The binder covered a patch of loops and short stretches of strand on a bacterial cupin type-2 domain-containing protein, a surface where hydrophobic side chains lay among charged and polar ones. All structures and binding outcomes described here came from a structure prediction model, and none was measured in an experiment.

Target sequence: MSDTIDLRAAVEGHDGIFVIRAGKNCRDWNGIHYQVGLSGKNVGAKQLSMNVATIPPGGVAYAHIHVGFEVMLYILQGRVRHEYGDGLKQTVENTAGDFIFIEPGIPHEVFNVSDTDPVVAVVARSDPSEWQNIIPYKRS

The starting design was a 79-residue minibinder: HLSIAMAMTVRQIKATKKMIKYVKELLAKLRNNGNRTPEDEDMIARLEKLLARAKAQLAQQKALQARQLRNGGGDDDDQ

Computed backbone of the complex, before any changes:
């Protein structure tokens, strides 16, 4: 990818405890603004990654599939709708304080249903990579 | 009747098989295109890697299912 950030430059700490300060290492992907957080490329994570995702008011994260990893979300702010499953026919809505688990291989498209407030979520993934194991989903 | 863990494993296997089918369909469409661009070739290579990853996940899930069946269901943590 041409949008290379030196993720290791923001790493503080030593001897097995490492820190990325708030506001460091931001990236846009698929309609979402990310604080990249913790990953294999910065802190050497082997099993997990963790980031913070923001969807702007009225925004959409276009349909995609997580290949071979689990995703857990905790909603810090806002109201979100997931359309998911085959043909994106299933729906669920969530607000701040909710937890969401997404199994590997489940297609989903994500909507911020507010015209005024962002959606902000903590994202944990059972994949230390950043975005390389995600593919777009197209209805055929 | 199935334990909760066994039912989850069955559902997860089904979802993984659907994902594998979807990736195979994408690959078939790209491979059958007689006028492929360099970007198409890059996508084929990426999808082949992701297909291998998904097949490995399926194999792990099937091994877990077999272990659950040997243990009378539900006990997947001690062996």

Each variant was compared with the parent sequence, meaning the best design up to that point, and its substitutions were carried forward only if it improved on that parent. Substituted residues always belong to the binder. The starting design could not be placed on the target with confidence, so its contacts were unknown.

## Variant 1: M19Y and Q57L

M19Y put an aromatic ring on helix 1, and Q57L removed an amide from helix 2, at positions with no known contacts. The pair was predicted to weaken binding. The variant had no reliable placement either, leaving the loss unexplained.

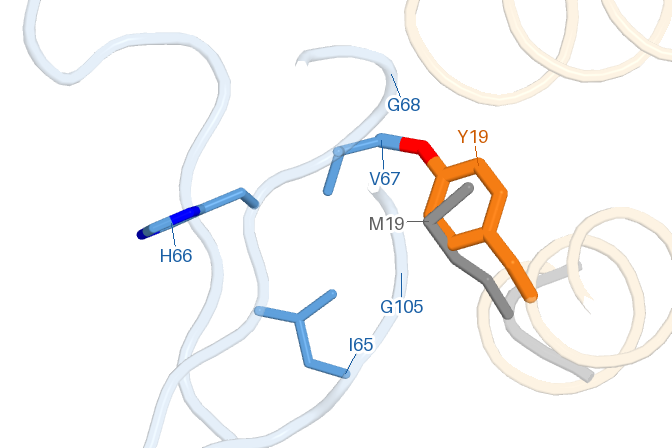
M19Y near target I65, V67 and G105, with the old side chain in gray, the new one in orange and target residues in blue. Each close-up shows one of several predicted models, with close polar atoms joined by dashes; a bond that most other predictions lack is treated as absent in the text.

## Variant 2: Q57M

Q57M exchanged the same helix 2 glutamine, its partners still unknown, for a flexible hydrophobic residue. Predicted binding was essentially unchanged, and the parent sequence stayed. M57 could be placed against target G68 and P104, but this contact brought no clear benefit.

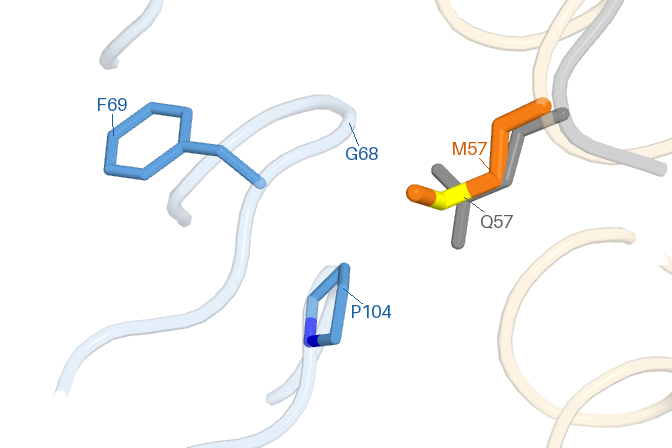
Q57M beside target G68, F69 and P104.

## Variant 3: Y22E and R53Y

Y22E made a helix 1 position acidic, while R53Y took a positive charge from helix 2. Neither original residue had defined contacts. Together the substitutions were predicted to weaken binding, and without a dependable complex neither could be singled out.

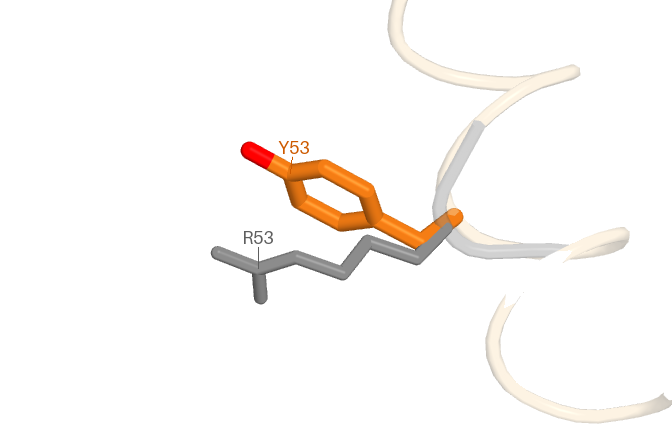
R53Y, with the old binder laid onto the new pose and no target residue near enough to draw.

## Variant 4: Y22L and A54Y

Y22L removed a ring from helix 1 and A54Y added one to helix 2, again where contacts were undetermined. Binding was predicted to weaken. The binder's position remained uncertain and offered no structural reason.

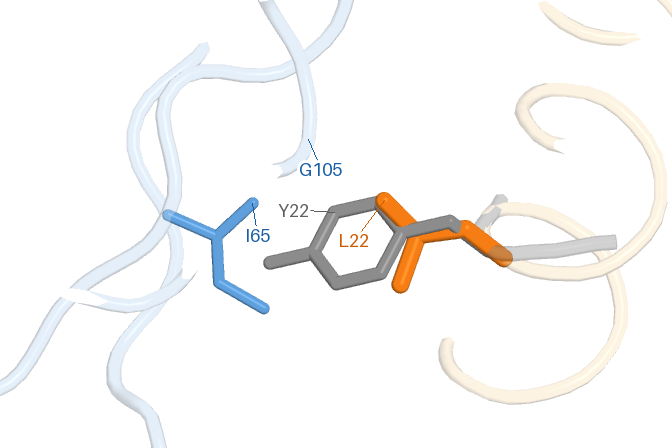
Y22L near target I65 and G105, with the old binder laid onto the new pose.

## Variant 5: K18L and R53F

K18L on helix 1 and R53F on helix 2 replaced two basic residues of unknown role with hydrophobic ones. This was predicted to weaken binding. The lost charges may have mattered, but there was no trustworthy placement to check that idea against.

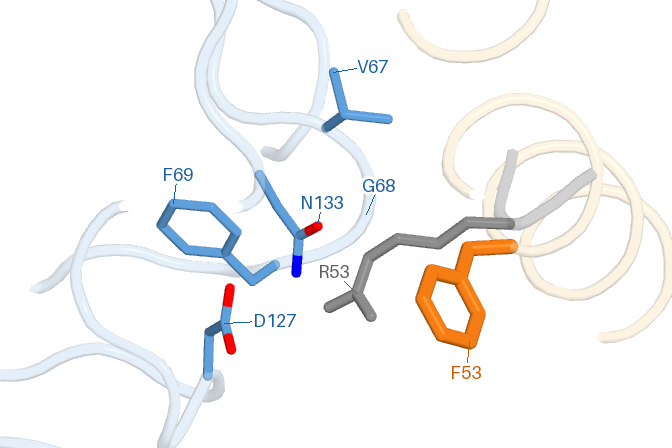
R53F among target V67, G68, D127 and N133.

## Variant 6: L26E and R46H

L26E introduced a carboxylate on helix 1, and R46H put an imidazole ring on helix 2. Neither old side chain had an established partner. The combination was predicted to strengthen binding, and it became the parent sequence.

The binder now had a defined position. H46 formed a hydrogen bond to the backbone of target I134, while E26 only grazed target K138. A bond to a strand backbone could help fix a helix in place, although the effects of the two substitutions were never separated.

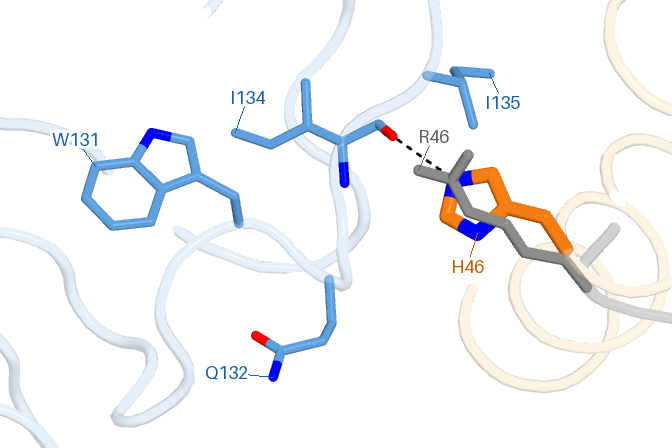
R46H beside target W131, Q132, I134 and I135.

## Variant 7: L50W

L50W enlarged a helix 2 leucine that rested against target V67, N133 and I135. It was predicted to weaken binding greatly. The binder could no longer be placed reliably, suggesting that the indole was too bulky for the space between helix and target.

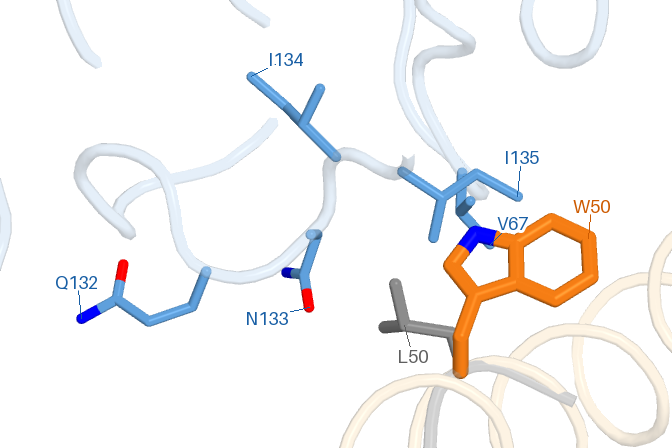
L50W near target V67, N133 and I135, with the variant laid onto the earlier design's pose.

## Variant 8: Y22I

Y22I replaced a helix 1 tyrosine that lay against target I65, I135 and Y137 and hydrogen-bonded to the backbone of P136 and K138. Much weaker binding was predicted, and the complex became uncertain. Isoleucine is hydrophobic but has neither the ring's reach nor its hydroxyl, so it probably could not fill this double role.

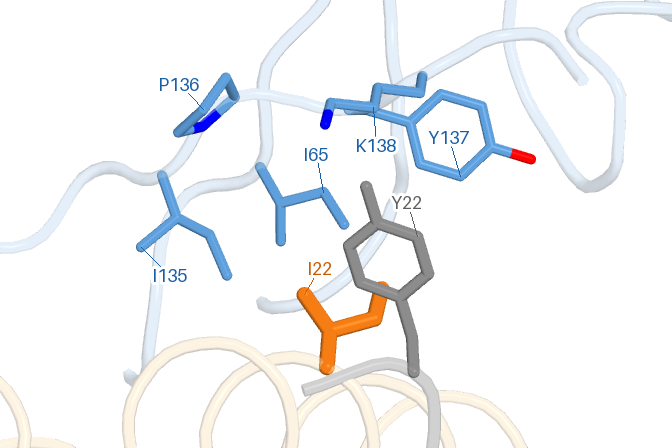
Y22I with target I65, I135, P136, Y137 and K138.

## Variant 9: A5S and L50I

A5S altered a helix 1 residue with no lasting target contact, and L50I changed the leucine against target V67, N133 and I135. The pair was predicted to weaken binding. S5 found no steady partner and I50 kept the same neighbours, so the contacts did not explain the result. Both new residues favor helices less than the old ones, which may have contributed.

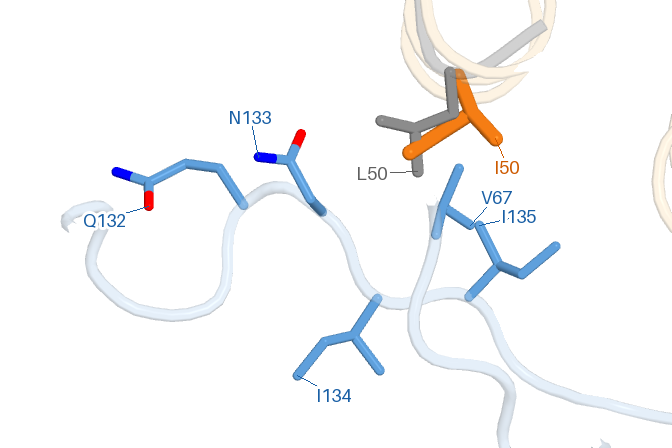
L50I beside target V67, N133 and I135.

## Variant 10: M19L and K29L

M19L and K29L both lay on helix 1, where M19 touched target I65, V67 and G105, and K29 had no persistent partner. They were predicted to weaken binding sharply, and no dependable placement remained. Branched leucine may have fitted poorly where flexible methionine had lain, though an effect of K29L could not be excluded.

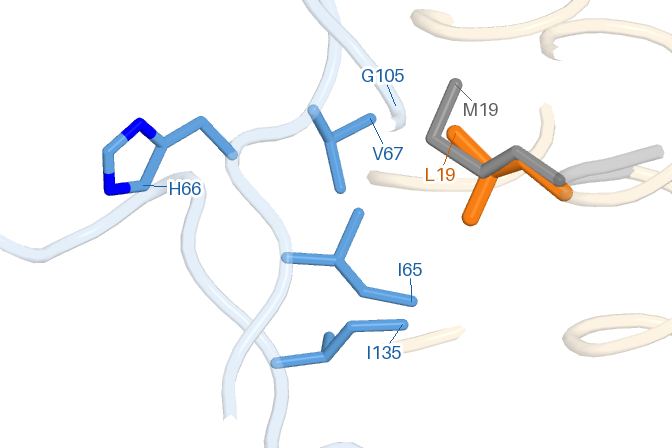
M19L near target I65, V67 and G105.

## Variant 11: Q12Y and R53N

Q12Y replaced a helix 1 glutamine hydrogen-bonded to target E103. R53N shortened a helix 2 arginine that formed a salt bridge with target D127, bonded to the backbone of V67 and G68, and leaned on those two residues and N133. Predicted binding fell steeply, and the binder's position became unclear. Asparagine lacks arginine's length and charge, a plausible cause, but the tyrosine may also have interfered.

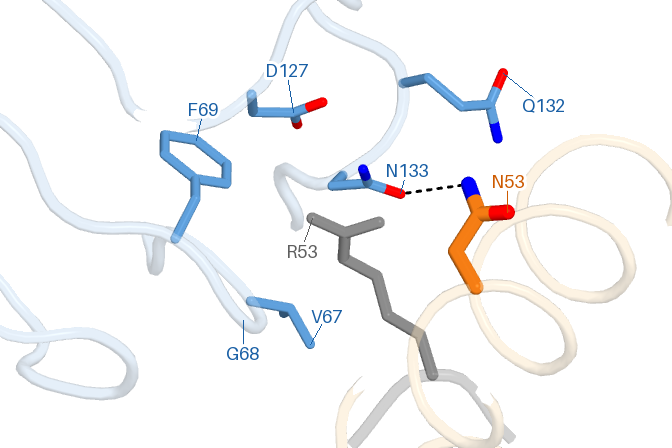
R53N among target V67, G68, D127 and N133.

## Variant 12: Q57Y

Q57Y changed the helix 2 glutamine that touched target G68 and hydrogen-bonded to its backbone. The substitution was predicted to strengthen binding greatly, and it joined L26E and R46H in the parent sequence.

Y57 lay against target G68 and P104. Elsewhere, binder M8 gained contact with target E70, F101 and E103, while the hydrogen bonds from binder Q12 to target E103 and from binder R53 to target G68 were lost. Glycine and proline offer surfaces that suit a flat ring. Methionine had reached the same pair without benefit, albeit in a different parent, so the ring's shape or rigidity probably mattered beyond mere contact.

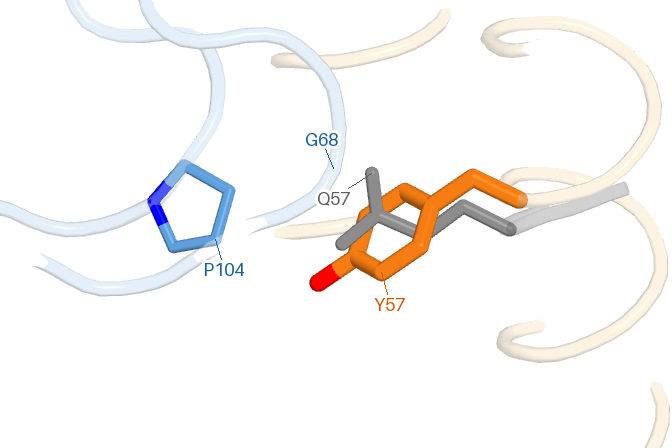
Q57Y beside target G68 and P104.

## Variant 13: M19V and Y57A

M19V shortened the helix 1 side chain against target I65, V67 and G105, and Y57A removed the helix 2 ring from target G68 and P104. A large loss of binding was predicted. V19 reached only G105, A57 made no steady contact, and binder M8 lost its target contacts, although binder R53 regained its hold on target G68. Both smaller residues probably left useful surface uncovered.

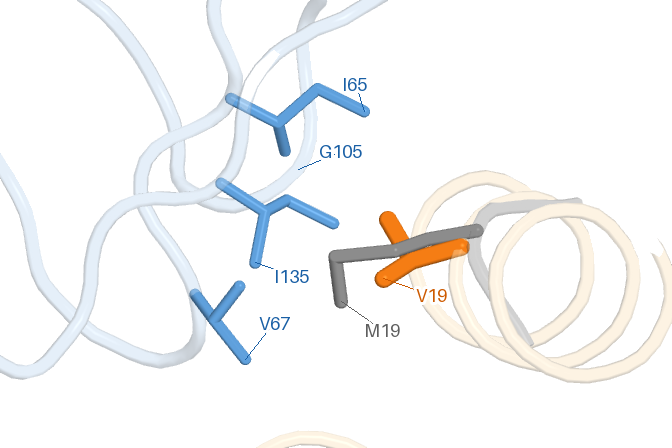
M19V with target I65, V67, G105 and I135.

## Variant 14: M8Y and L50N

M8Y replaced the helix 1 methionine against target E70, F101 and E103. L50N put an amide in place of the helix 2 leucine, which by now touched target V67, N133, I134 and I135. The pair was predicted to strengthen binding, and both entered the parent sequence.

Y8 hydrogen-bonded to target E70 while resting on F101 and E103. N50 stayed against V67, N133 and I135 and bonded to the backbone of target Q132, which binder H46 now also touched. Each new residue added a hydrogen bond while preserving most of the packing, so either or both could have produced the gain.

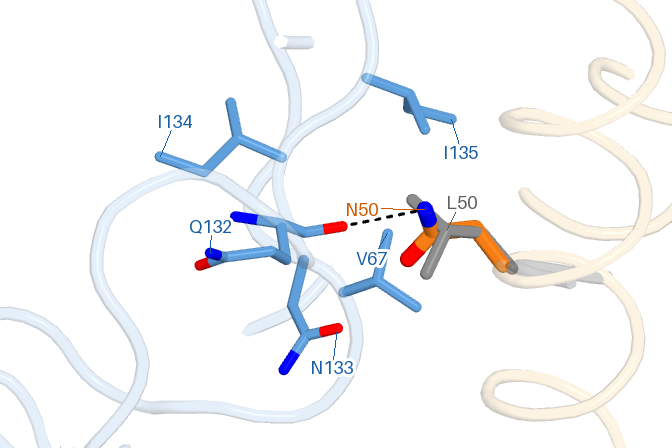
L50N beside target V67, Q132, N133 and I135.

## Variant 15: Q12A and A54V

Q12A trimmed a helix 1 glutamine that now lay on target P104 and bonded to its backbone. A54V enlarged a helix 2 alanine that just brushed target V67. These substitutions were predicted to weaken binding.

A12 had no lasting contact, and V54 still only skimmed V67. Binder Y8 and Y22 gained some packing, but binder E26 lost a salt bridge with target K138, and binder N50 lost contact with target N133. Removing the glutamine's bond was a plausible cost, though valine may have shared the blame.

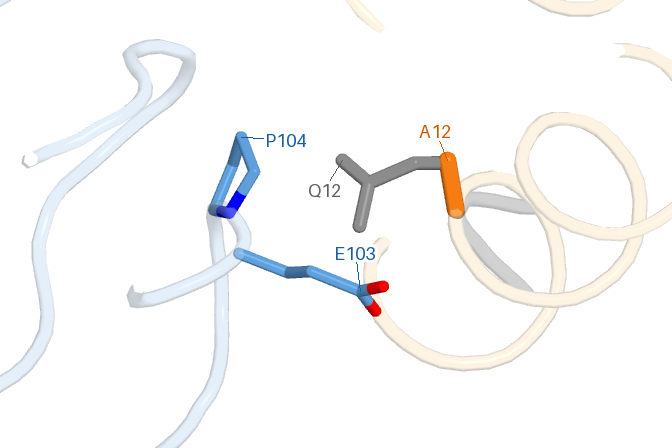
Q12A near target E103 and P104.

## Variant 16: A54L

A54L alone placed a larger side chain where the helix 2 alanine made glancing contact with target V67. Weaker binding was predicted. L54 did settle against V67, but binder N50 again lost target N133. Since this also happened in the valine variant, extra bulk here may have disturbed the neighbouring turn of the helix.

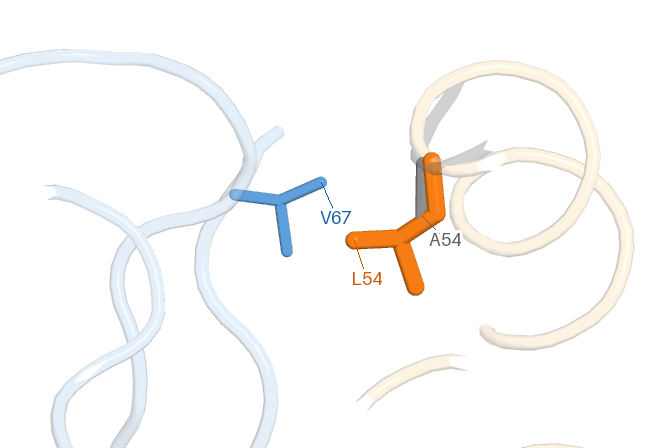
A54L beside target V67.

## Variant 17: R11Y

R11Y replaced the helix 1 arginine that formed a salt bridge with target E103. It was predicted to weaken binding severely. Y11 lay against target E103 and I106, while binder Y8 lost contact with target F101. The new packing apparently could not make up for the missing charge pair and the disturbance to Y8.

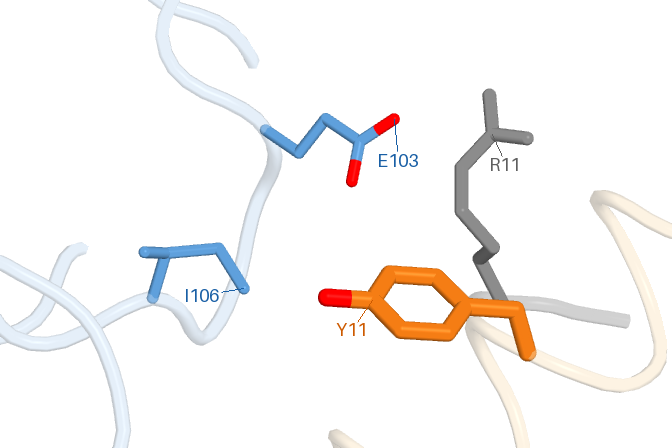
R11Y with target E103 and I106.

## Variant 18: N50I and Y57L

On helix 2, N50I removed the amide bonded to the backbone of target Q132, and Y57L replaced the ring against target G68 and P104. Binding was predicted to weaken.

I50 kept the packing on V67, N133 and I135 without the hydrogen bond, and L57 scarcely reached G68. Binder K18 and Y22 gained contacts, but M19 and H46 lost some, and the salt bridge from binder R53 to target D127 disappeared. Hydrophobic character alone seemed insufficient at one or both positions.

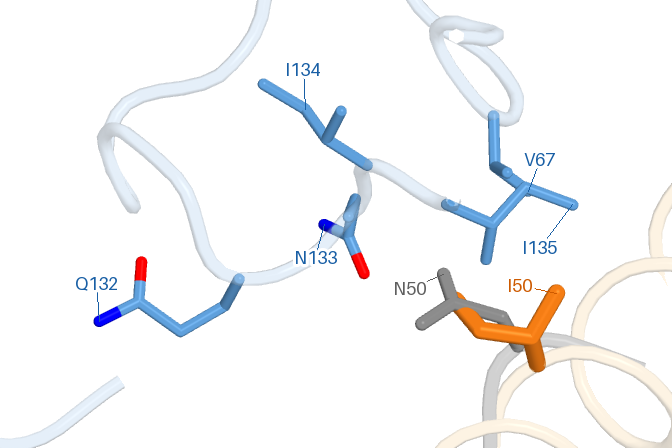
N50I among target V67, Q132, N133 and I135.

## The best design and what the target favored

Variant 14 was the best design overall. It carried M8Y, L26E, R46H, L50N and Q57Y, had a confidently modelled interface, and was predicted to bind far more strongly than the starting design.

Its sequence: HLSIAMAYTVRQIKATKKMIKYVKEELAKLRNNGNRTPEDEDMIAHLEKNLARAKAYLAQQKALQARQLRNGGGDDDDQ

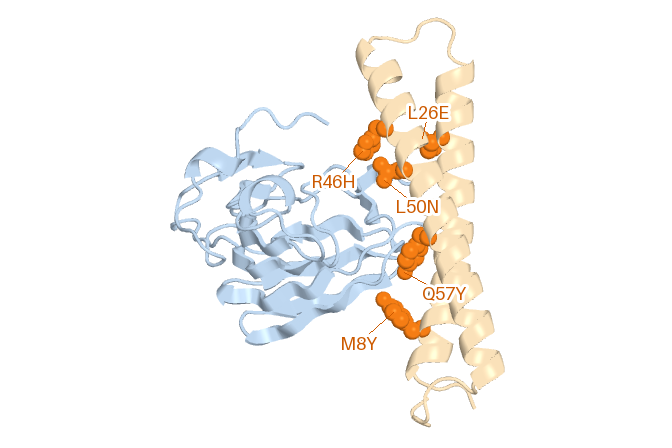
The whole final complex, with the target in pale blue, the binder in pale orange and side chains that differ from the start as orange spheres.

The predictions favored two helices whose side chains combined packing with hydrogen bonding. Tyrosine suited binder position 57 over target G68 and P104, position 22 against I65 and Y137 with bonds to the nearby backbone, and position 8 between E70 and F101. Binder Q12, H46 and N50 supplied polar groups to the target backbone, although each was varied only alongside another substitution when it entered or left the design. Flexible M19 covered target I65, V67 and G105, while binder M43 and L47, never varied, rested on target P136 and I135.

The favored design also matched the target's charges. Binder R11, K18 and R53 paired with target E103, D86 and D127, respectively, and binder E26 paired with target K138. The evidence was clearest for R11, which was substituted on its own.

The predictions argued against adding hydrophobic bulk indiscriminately. They favored keeping alanine at binder position 54, avoiding tryptophan at 50 and branched residues at 19, and retaining both the arginines at 11 and 53 and the tyrosines at 22 and 57.